The starting design was an antibody Fv modelled against SepF, a cell division protein from Actinomycetes. Its heavy chain (HC) and light chain (LC) lay across a helix of the target and the neighbouring strands.

Target: MADPRSFSDADARTSPADPLTPRPNPSMIKTLHPRDYNEALFVGHYYREGLPVIMDLTGLTDADAKPLVDFAAGLVLGLRGDMDRVAHKVFLLVPPGVVIDGALS

Starting design: VH: EVQLVQSGAEVKKPGSSVKVSCKASGGTFEDDHISWVRQAPGQGLEWMGGIIPFFNSANYAQKFQGRVTITADESTSTAYMELSSLRSEDTAVYYCARLPTPYLRLRNAGDSWGQGTLVTVSS VL: NFMLTQPHSVSESPGKTVTISCTRSSGSIIENYKYWYQQRPGSAPTTVIYRDDKRRSGVPDRFSGSIDSSSNSASLTISGLKTEDEADYYCQSFDMSLSAVVFGGGTKLTVL

Structure prediction before any mutation:
């Protein structure tokens, strides 16, 4: 149990349920690879917990990615956070009051 | 910083079309949200539409639906606005701008504006 | 969709304080950020306030932005007015349902 990477490192799609961890470590950045709107709900879950989220959509066509980007944009706006594109189809969602150095470059 | 440089002034006849270019320089273009805003003499700012070049997806103000086409060429870092069926009331300065959207956070807190392109429609 | 309504003009003397309102016609003012632009004659607009209340780099601290939920409005306040503040001022927001930018009608500020 000492390595957080063994439980929720980067792929929320392979670990859809997280009933025993009600609040992620605020110093972590959660990387998720949602493939559809149902999997995008995990982006909303971790973001509302105050965790910065990387949403990696590189496995999707632009047409399939756009609704998920729209979802993320609405989420961050509603909570007064920020969103950046850090690479092609890779987005960083920053909760309010959190500063991520290098996310603005 | 990204700087936006627009094509030069144009004089057009009613019923014709105009295409204004907006070239980004001094930075990257591919994740910018480029908007087109016009201003008739003595009037306020009027948003016409905008595009995210990455998605190649444009949204238009209802007033301009059917007359305006906004496109972008990521390879040349250039956005375009074409307005058709020109009338005298289309005489205005046309700006391109990186305006804030909920999609992407902009450096320097929100905007870069082109210098404006005067389009005069007269017979 | 909504409109942002500003007074057509305001005027005040140097050294005084002016407040320019920006009222949203439907839906809540807090649903989206507000932005304020300054435009001098013959020039493109420039940002003075972003995300409701933050000043762009280089903007004097006598410029401030605020939101008032009870009047469903945003405000640009300029204290210690100077003659160089004479300009047109626009508020702006975003309509997520239409993916559209919304500008206020603009306010001409005259400094006597």
């Amino acid at each position: 149990m000492a390595d957080p990477r063994s439980f929720s490192d980067a792929d929320a799609r392979t670990s859809p349920a997280d009933p025993l961890t009600p609040r992620p470590n605020p110093s972590m950045i959660k990387t998720l690879h949602p493939r559809d709107y149902n999997e995008a709900l995990f982006v909303g879950h971790y973001y509302r917990e105050g965790l910065p989220v990387i949403m990696d959509l590189t496995g999707l066509t632009d047409a399939d990615a756009k609704p998920l980007v729209d979802f993320a944009a609405g989420l961050v706006l509603g909570l007064r956070g920020d969103m950046d594109r850090v690479a092609h189809k890779v987005f960083l969602l920053v909760p309010p009051g959190v500063v991520i150095d290098g996310a603005l470059s | 910083e990204v700087q936006l440089v627009q094509s030069g002034a144009e004089v057009k006849k009613p019923g014709s079309s105009v295409k204004v270019s907006c070239k980004a320089s001094g930075g990257t273009f591919e994740d910018d949200h480029i908007s087109w805003v016009r201003q008739a003499p003595g009037q306020g700012l009027e948003w016409m539409g905008g595009i995210i070049p990455f998605f190649n997806s444009a949204n238009y103000a209802q007033k301009f639906q059917g007359r305006v086409t906004i496109t972008a060429d990521e390879s040349t870092s250039t956005a375009y606005m074409e307005l058709s069926s020109l009338r005298s009331e289309d005489t205005a300065v046309y700006y391109c701008a990186r305006l804030p959207t909920p999609y992407l956070r902009l450096r320097n807190a929100g905007d870069s504006w082109g210098q404006g392109t005067l389009v005069t429609v007269s017979s | 969709n909504f409109m942002l309504t500003q007074p057509h003009s305001v005027s005040e003397s140097p050294g005084k304080t002016v407040t320019i309102s920006c009222t949203r016609s439907s839906g809540s003012i807090i649903e989206n950020y507000k932005y304020w632009y300054q435009q001098r004659p013959g020039s493109a607009p420039t940002t003075v306030i972003y995300r409701d209340d933050k000043r762009r780099s280089g903007v004097p601290d006598r410029f401030s932005g605020s939101i008032d939920s009870s009047s469903n409005s945003a405000s640009l306040t300029i204290s210690g007015l100077k003659t160089e503040d004479e300009a047109d001022y626009y508020c702006q927001s975003f309509d997520m349902s239409l993916s559209a930018v919304v500008f206020g009608g603009g306010t001409k500020l005259t400094v006597l």

Structures and binding effects alike were evaluated in silico, not measured. Numbering is sequential along each chain, and residues without an HC or LC label belong to SepF.

Along the helix, HC F55 rested on K66 and V69, HC Y103 hydrogen-bonded to D70, LC M96 met A73, and HC P102, LC N32 and LC Y33 gathered around L77. On the strands, HC F54 covered F91, while salt bridges joined HC E30 and HC D31 to R85, HC R105 to D82 and D84, and LC R51 to D82. Each mutant was compared with the best design so far, the parent sequence.

The first mutation, LC I30V, shortened a CDR-L1 side chain that only grazed R80, in a target loop. Predicted affinity was essentially unchanged, and the parent sequence stayed. Valine grazed R80 too, suggesting that the missing methyl group had contributed little. Elsewhere, HC R105 lost a backbone hydrogen bond to D84.

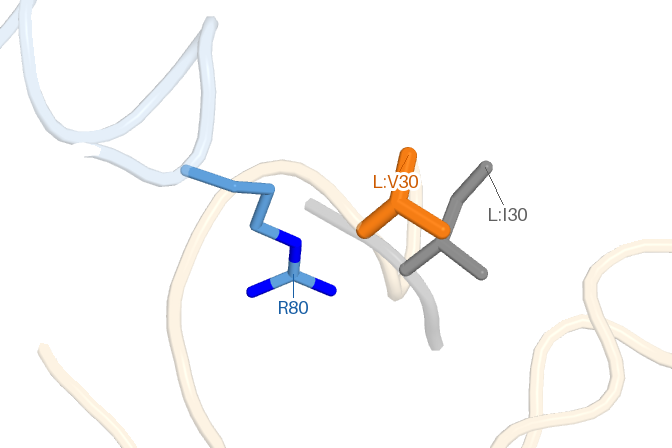
LC I30V beside SepF R80, with the old side chain in gray, the new one in orange and the target in blue. Throughout, dashed lines are the polar contacts of just the one model drawn; a bond that most other predictions lack is treated as absent in the text.

HC Y103L replaced the CDR-H3 tyrosine that bonded to D70 and lay against A73. The mutation was expected to reduce affinity and was discarded. The mutant could not be placed reliably on SepF. Leucine has neither the ring nor the hydroxyl, so the loss of either could have been responsible.

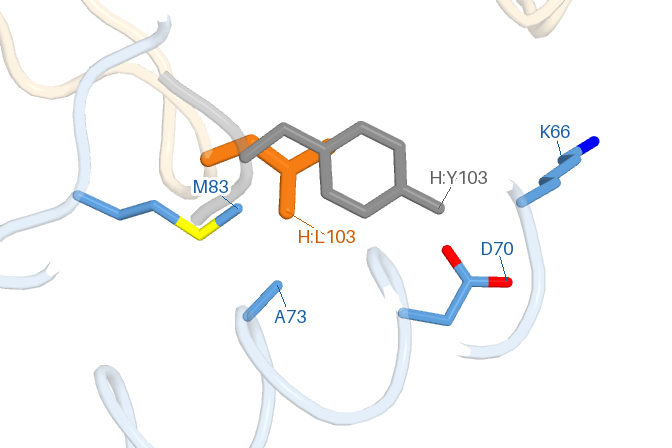
HC Y103L with SepF K66, D70, A73 and M83.

HC P102N and HC L104T altered both neighbours of that tyrosine, a proline resting on L77 and a leucine brushing M83 and D84. The result was a predicted loss, and neither was kept. No dependable binding geometry emerged. Two polar replacements may have weakened nonpolar contact, or removing proline may have loosened the loop, but their effects could not be separated.

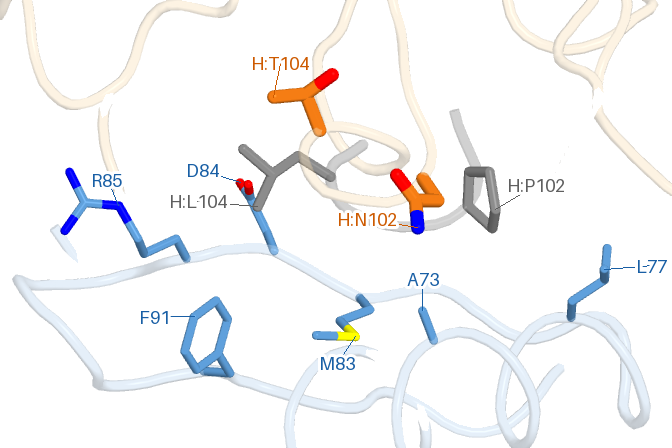
HC P102N and HC L104T near SepF L77, M83, D84 and R85.

LC S99K put a long, positive side chain in CDR-L3, where serine had made no lasting contact. The modelled interface improved, and this mutant became the parent sequence. The lysine formed a salt bridge with D70, which probably outweighed repulsion from nearby K66. LC M96 also gained contact with G74, while LC Y33 left L77 and HC R105 lost its backbone hydrogen bond to D84.

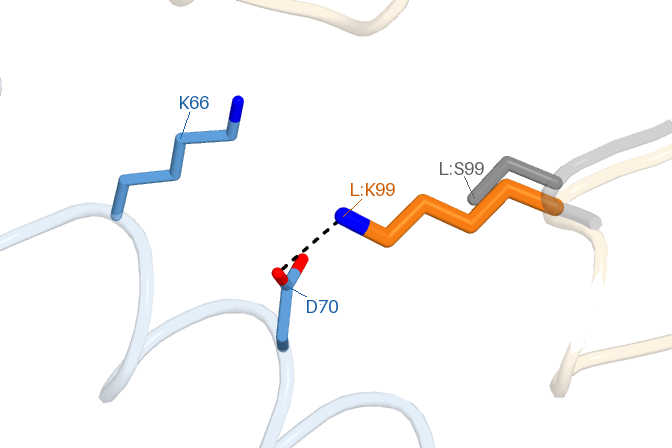
LC S99K with SepF K66 and D70.

LC E31K reversed the charge of a CDR-L1 residue at the fringe of L77, G78 and R80. It was expected neither to help nor to hurt, and was not retained. Lysine merely skimmed L77 and R80, so the position was probably too peripheral for its charge to matter.

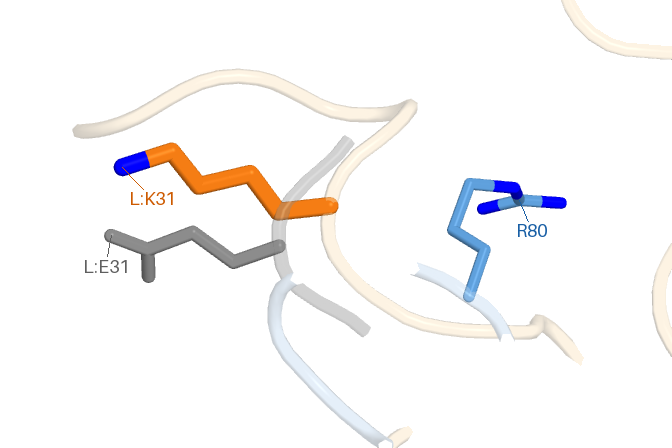
LC E31K near SepF R80.

HC L104F and HC A109R enlarged two CDR-H3 residues, of which the leucine lightly touched M83 and the alanine had no regular partner. The prediction hardly moved, leaving the parent sequence in place. Phenylalanine still made only glancing contact with M83. The arginine reached SepF S105, at the end of the target chain, without evident net benefit.

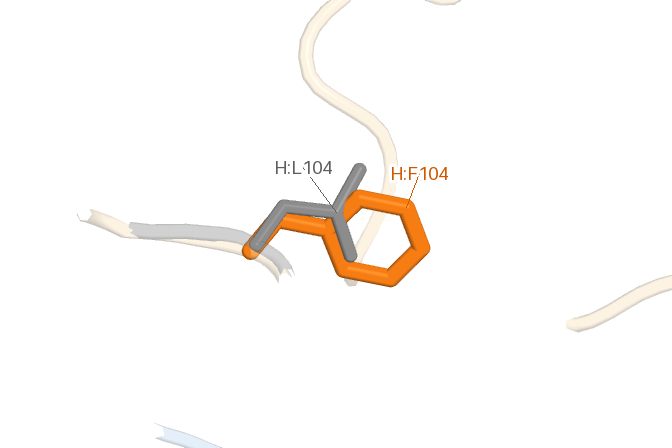
HC L104F, with no target residue close enough to be drawn.

The next mutant combined HC A109R with LC I30R, LC N32S and LC Y33F. In the parent sequence, HC A109 lacked steady contact, LC I30 made a backbone hydrogen bond to R80, and LC N32 lay against L77. LC Y33 both leaned on R80 and hydrogen-bonded to its backbone. Together the mutations were expected to enhance affinity, and all four were carried forward.

HC R109 found no steady partner, while LC R30 and LC S32 preserved the earlier contacts. LC F33 stayed against R80 without the hydrogen bond, and HC R105 lost its backbone pairing with M83. These contacts did not explain the gain, and no single mutation could be credited.

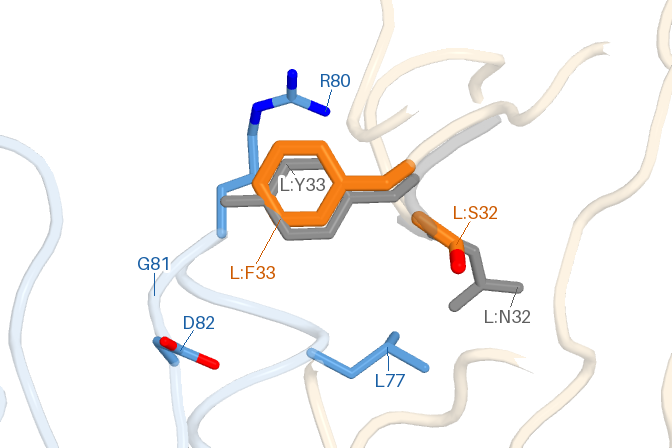
LC Y33F and LC N32S with SepF L77, R80, G81 and D82.

HC L104F, HC N108R and HC G110P were then joined by the reversion LC K99S. Beforehand, HC L104 had brushed M83 and D84, HC N108 had brushed D84 and G102, HC G110 had no stable contact, and LC K99 was paired with D70. The modelled interface deteriorated, and the set was dropped. HC R108 settled against SepF L104, but HC F104 only skimmed M83, and neither HC P110 nor LC S99 engaged the target. Losing the D70 salt bridge was a likely cause, given its earlier effect, although the CDR-H3 mutations may have contributed.

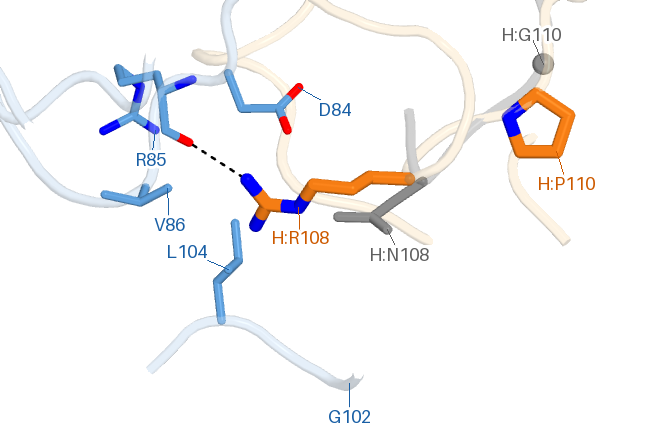
HC N108R and HC G110P near SepF D84, R85, V86, G102 and L104.

HC Y103F removed just the hydroxyl from the tyrosine that lay across V69, D70 and A73 and hydrogen-bonded to D70. A large predicted loss followed, so tyrosine stayed. The mutant had no well-defined placement. Since neither leucine nor phenylalanine could substitute, the hydroxyl's bond to the D70 carboxylate was probably an important anchor.

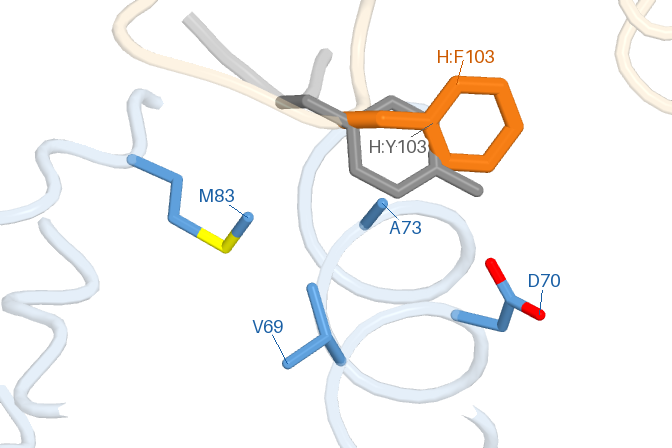
HC Y103F with SepF V69, D70, A73 and M83.

HC N108Y introduced a bulky ring where asparagine had made marginal contact with D84 and G102. It was expected to reduce affinity sharply and was rejected. The complex was too uncertain for new contacts to be assigned. The ring may have crowded the interface or disturbed the shape of CDR-H3, a reminder that a residue with few contacts is not necessarily free to vary.

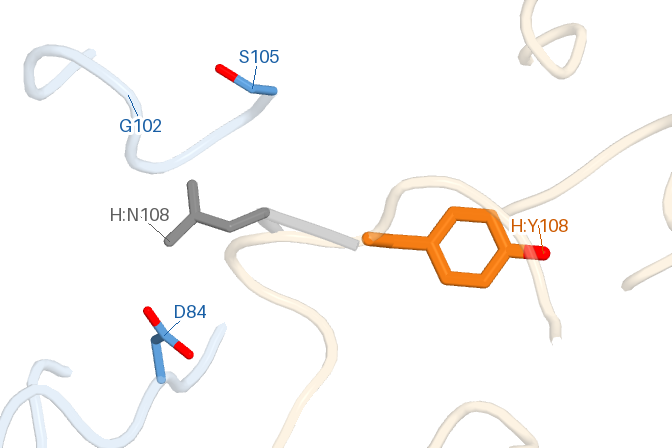
HC N108Y laid onto the parent's pose, near SepF D84, G102 and S105.

HC T28D added a negative charge in CDR-H1, where threonine just reached R85. Predicted binding stayed about level, and the parent sequence was kept. Aspartate made no persistent contact. An opposite charge nearby was apparently not enough without the reach and orientation for a salt bridge.

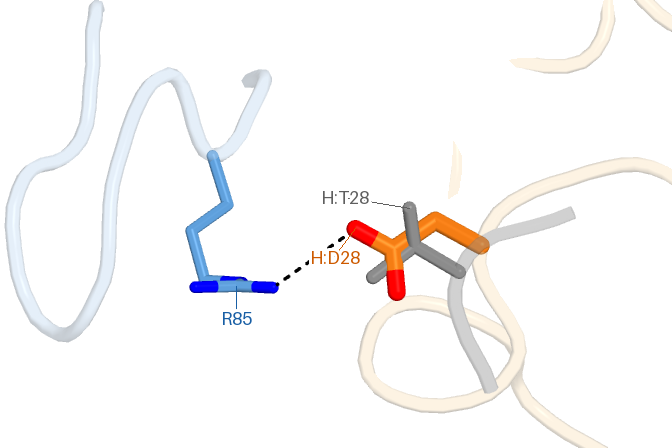
HC T28D near SepF R85.

LC F33E exchanged the ring lying against R80 for a carboxylate. The modelled interface deteriorated markedly, and the mutation was set aside. Glutamate contacted L77 instead of pairing with R80. An aromatic face can lie along an arginine side chain, and that arrangement seemed to suit this site better than a complementary charge.

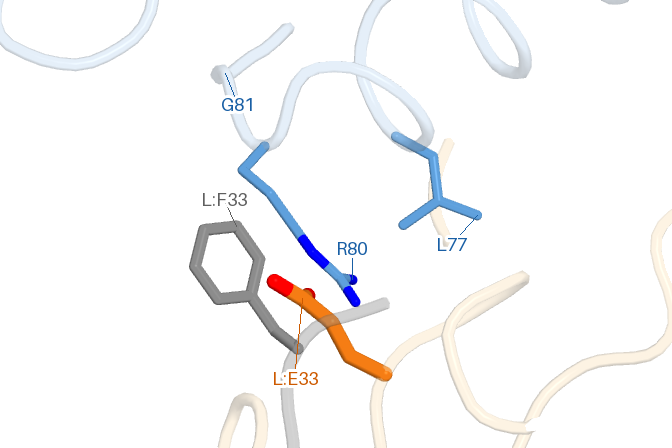
LC F33E with SepF L77, R80 and G81.

HC S57N and LC F33R changed a CDR-H2 serine touching K66 and the same phenylalanine on R80. The pair was expected to hurt badly and went no further. No reliable arrangement of the complex was found. Arginine could have been repelled by R80, but a contribution from the HC mutation could not be excluded.

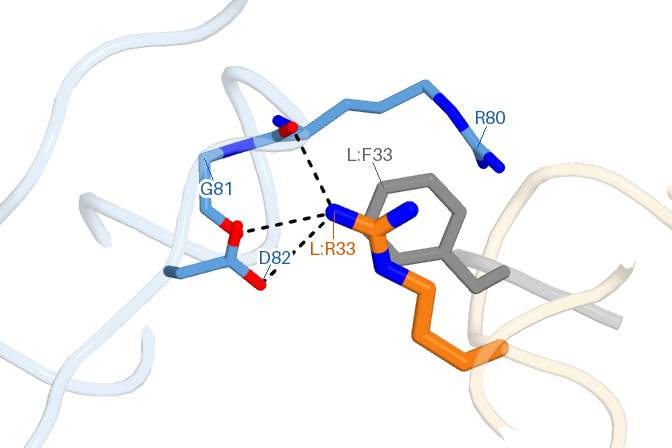
LC F33R with SepF R80, G81 and D82.

HC F55K and HC R105S replaced a CDR-H2 ring covering D62, K66 and V69 and a CDR-H3 arginine salt-bridged to D82. This brought a predicted gain, and both entered the parent sequence. HC K55 had no steady contact, but HC S105 hydrogen-bonded to D82 and to the backbone of M83, and its own backbone paired with that of M83. HC F54 left R85 and gained D62 and A65, while HC P53 met F91.

The small serine may have let CDR-H3 fit more closely along the target strand, while neighbouring residues took over some of the lost ring's packing. Neither mutation was tested alone, so the benefit belonged to the pair.

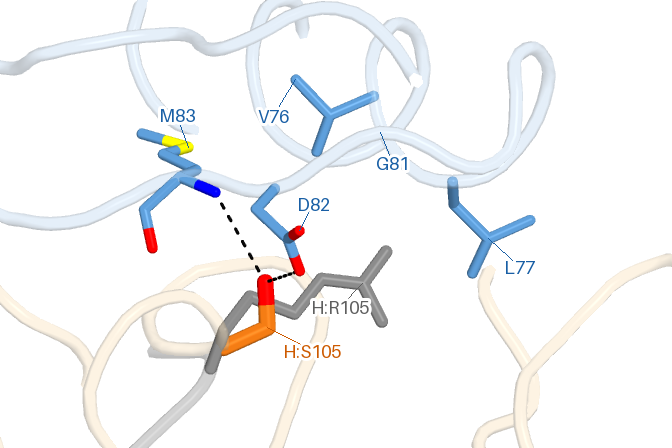
HC R105S with SepF V76, L77, G81, D82 and M83.

Another mutant carried HC P53L, LC F33E, LC D52W and LC K99R. The proline had touched F91 and the phenylalanine R80, while LC D52 and LC K99 had formed salt bridges with R80 and D70, respectively. Predicted affinity fell steeply, and none was adopted. The mutant's position on SepF was unresolved. LC F33E had already been costly alone, and removing a second partner of R80 may have compounded the damage. The other individual effects remained unknown.

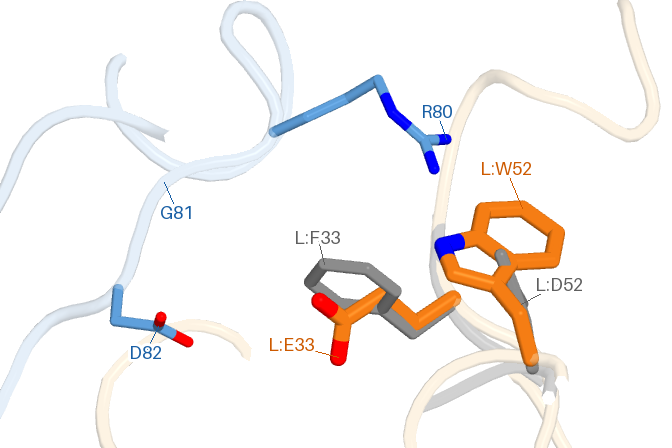
LC F33E and LC D52W laid onto the parent's pose, near SepF R80, G81 and D82.

LC F33Y restored the original hydroxyl to the ring resting on R80. The predicted loss was large, and phenylalanine was retained. No trustworthy pose was available to explain it. Tyrosine had been accommodated in the starting design, so its cost here probably depended on the mutations accumulated since.

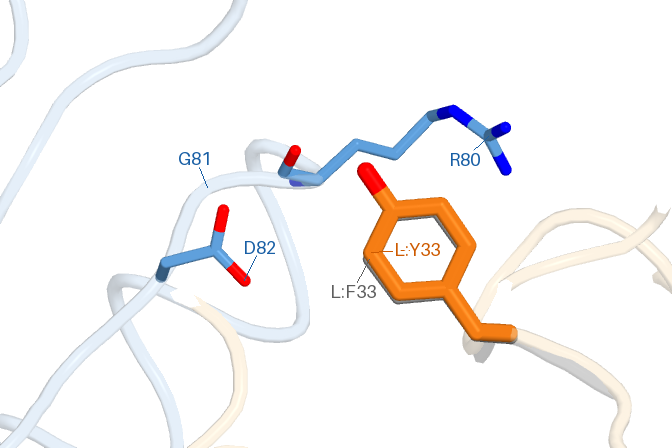
LC F33Y laid onto the parent's pose, near SepF R80, G81 and D82.

HC L104F was next made alone, at a leucine that now lay against D84. It was expected to enhance affinity and joined the parent sequence. The ring rested on R85, and further contacts appeared between HC P53 and K66, HC K55 and H88, and HC R107 and SepF L104. Aromatic packing against arginine plausibly helped. The same mutation had not reached R85 in the earlier neutral and unfavourable combinations, so its value may have depended on the remodelled loop around it.

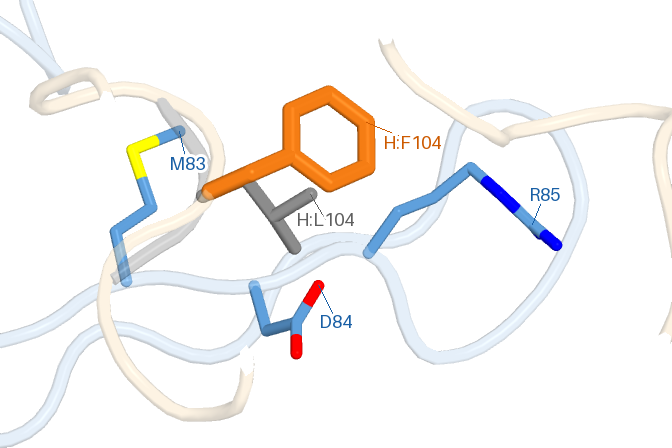
HC L104F with SepF M83, D84 and R85.

LC F33Y and LC F94Y added hydroxyls to two rings, the first against R80 and the second, in CDR-L3, without a regular target contact. The modelled interface deteriorated severely, and the parent sequence stood. LC Y33 kept its packing and hydrogen-bonded to the R80 backbone, while LC Y94 grazed L77. HC I52 replaced HC P53 against K66, and HC K55 lost H88. These shifts did not clearly account for so large an effect, although the earlier single mutant pointed to LC F33Y.

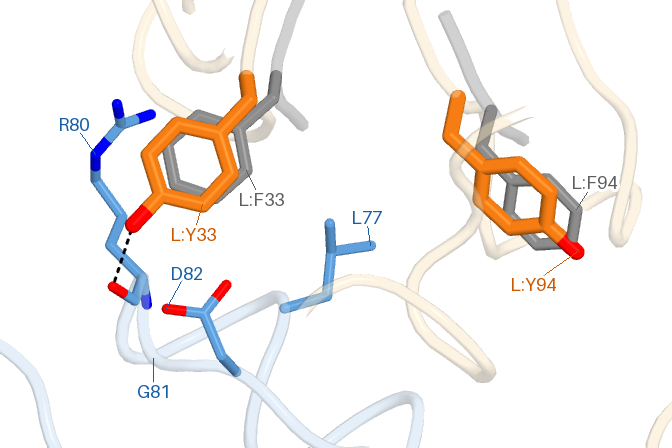
LC F33Y and LC F94Y with SepF L77, R80, G81 and D82.

The best design overall was therefore the one obtained by adding HC L104F alone. It differed from the start by HC F55K, HC L104F, HC R105S and HC A109R, together with LC I30R, LC N32S, LC Y33F and LC S99K. Its interface was modelled with confidence and represented a large predicted gain over the starting design.

Final design: VH: EVQLVQSGAEVKKPGSSVKVSCKASGGTFEDDHISWVRQAPGQGLEWMGGIIPFKNSANYAQKFQGRVTITADESTSTAYMELSSLRSEDTAVYYCARLPTPYFSLRNRGDSWGQGTLVTVSS VL: NFMLTQPHSVSESPGKTVTISCTRSSGSIRESFKYWYQQRPGSAPTTVIYRDDKRRSGVPDRFSGSIDSSSNSASLTISGLKTEDEADYYCQSFDMSLKAVVFGGGTKLTVL

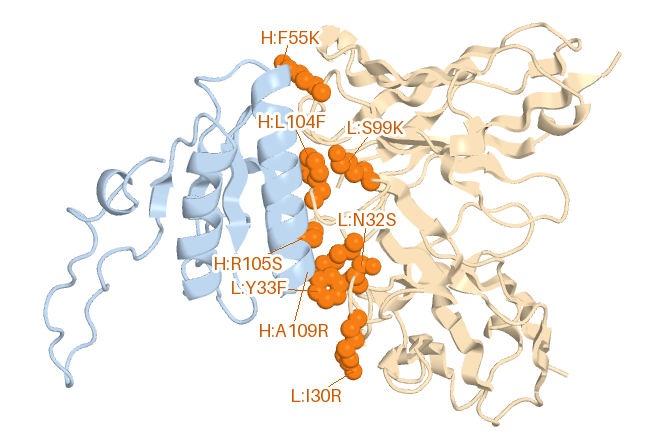
The whole final complex, with SepF in pale blue, the antibody in pale orange and the side chains that differ from the start as orange spheres.

On the SepF helix, the predictions favoured a binder that held D70 with both a tyrosine hydroxyl at HC 103 and a lysine at LC 99. Nonpolar side chains covered the surrounding surface, with HC P53 and HC F54 around K66 and V69, and HC P102 and LC M96 at L77. Along the strand, the preferred design paired the backbones of HC S105 and HC L106 with M83 and set an aromatic ring at HC 104 against R85. It also matched the charges there, with LC R51 at D82, HC R107 at D84 and HC D31 at R85. R80 was best served by phenylalanine at LC 33, accompanied by the carboxylate of LC D52.

The predictions argued against removing the HC Y103 hydroxyl, placing a charged residue at LC 33 or returning tyrosine there in the later designs, and introducing tyrosine at HC 108. Polar replacement of HC P102 and HC L104 together was also disfavoured, whereas changing peripheral charges that found no partner offered no expected benefit.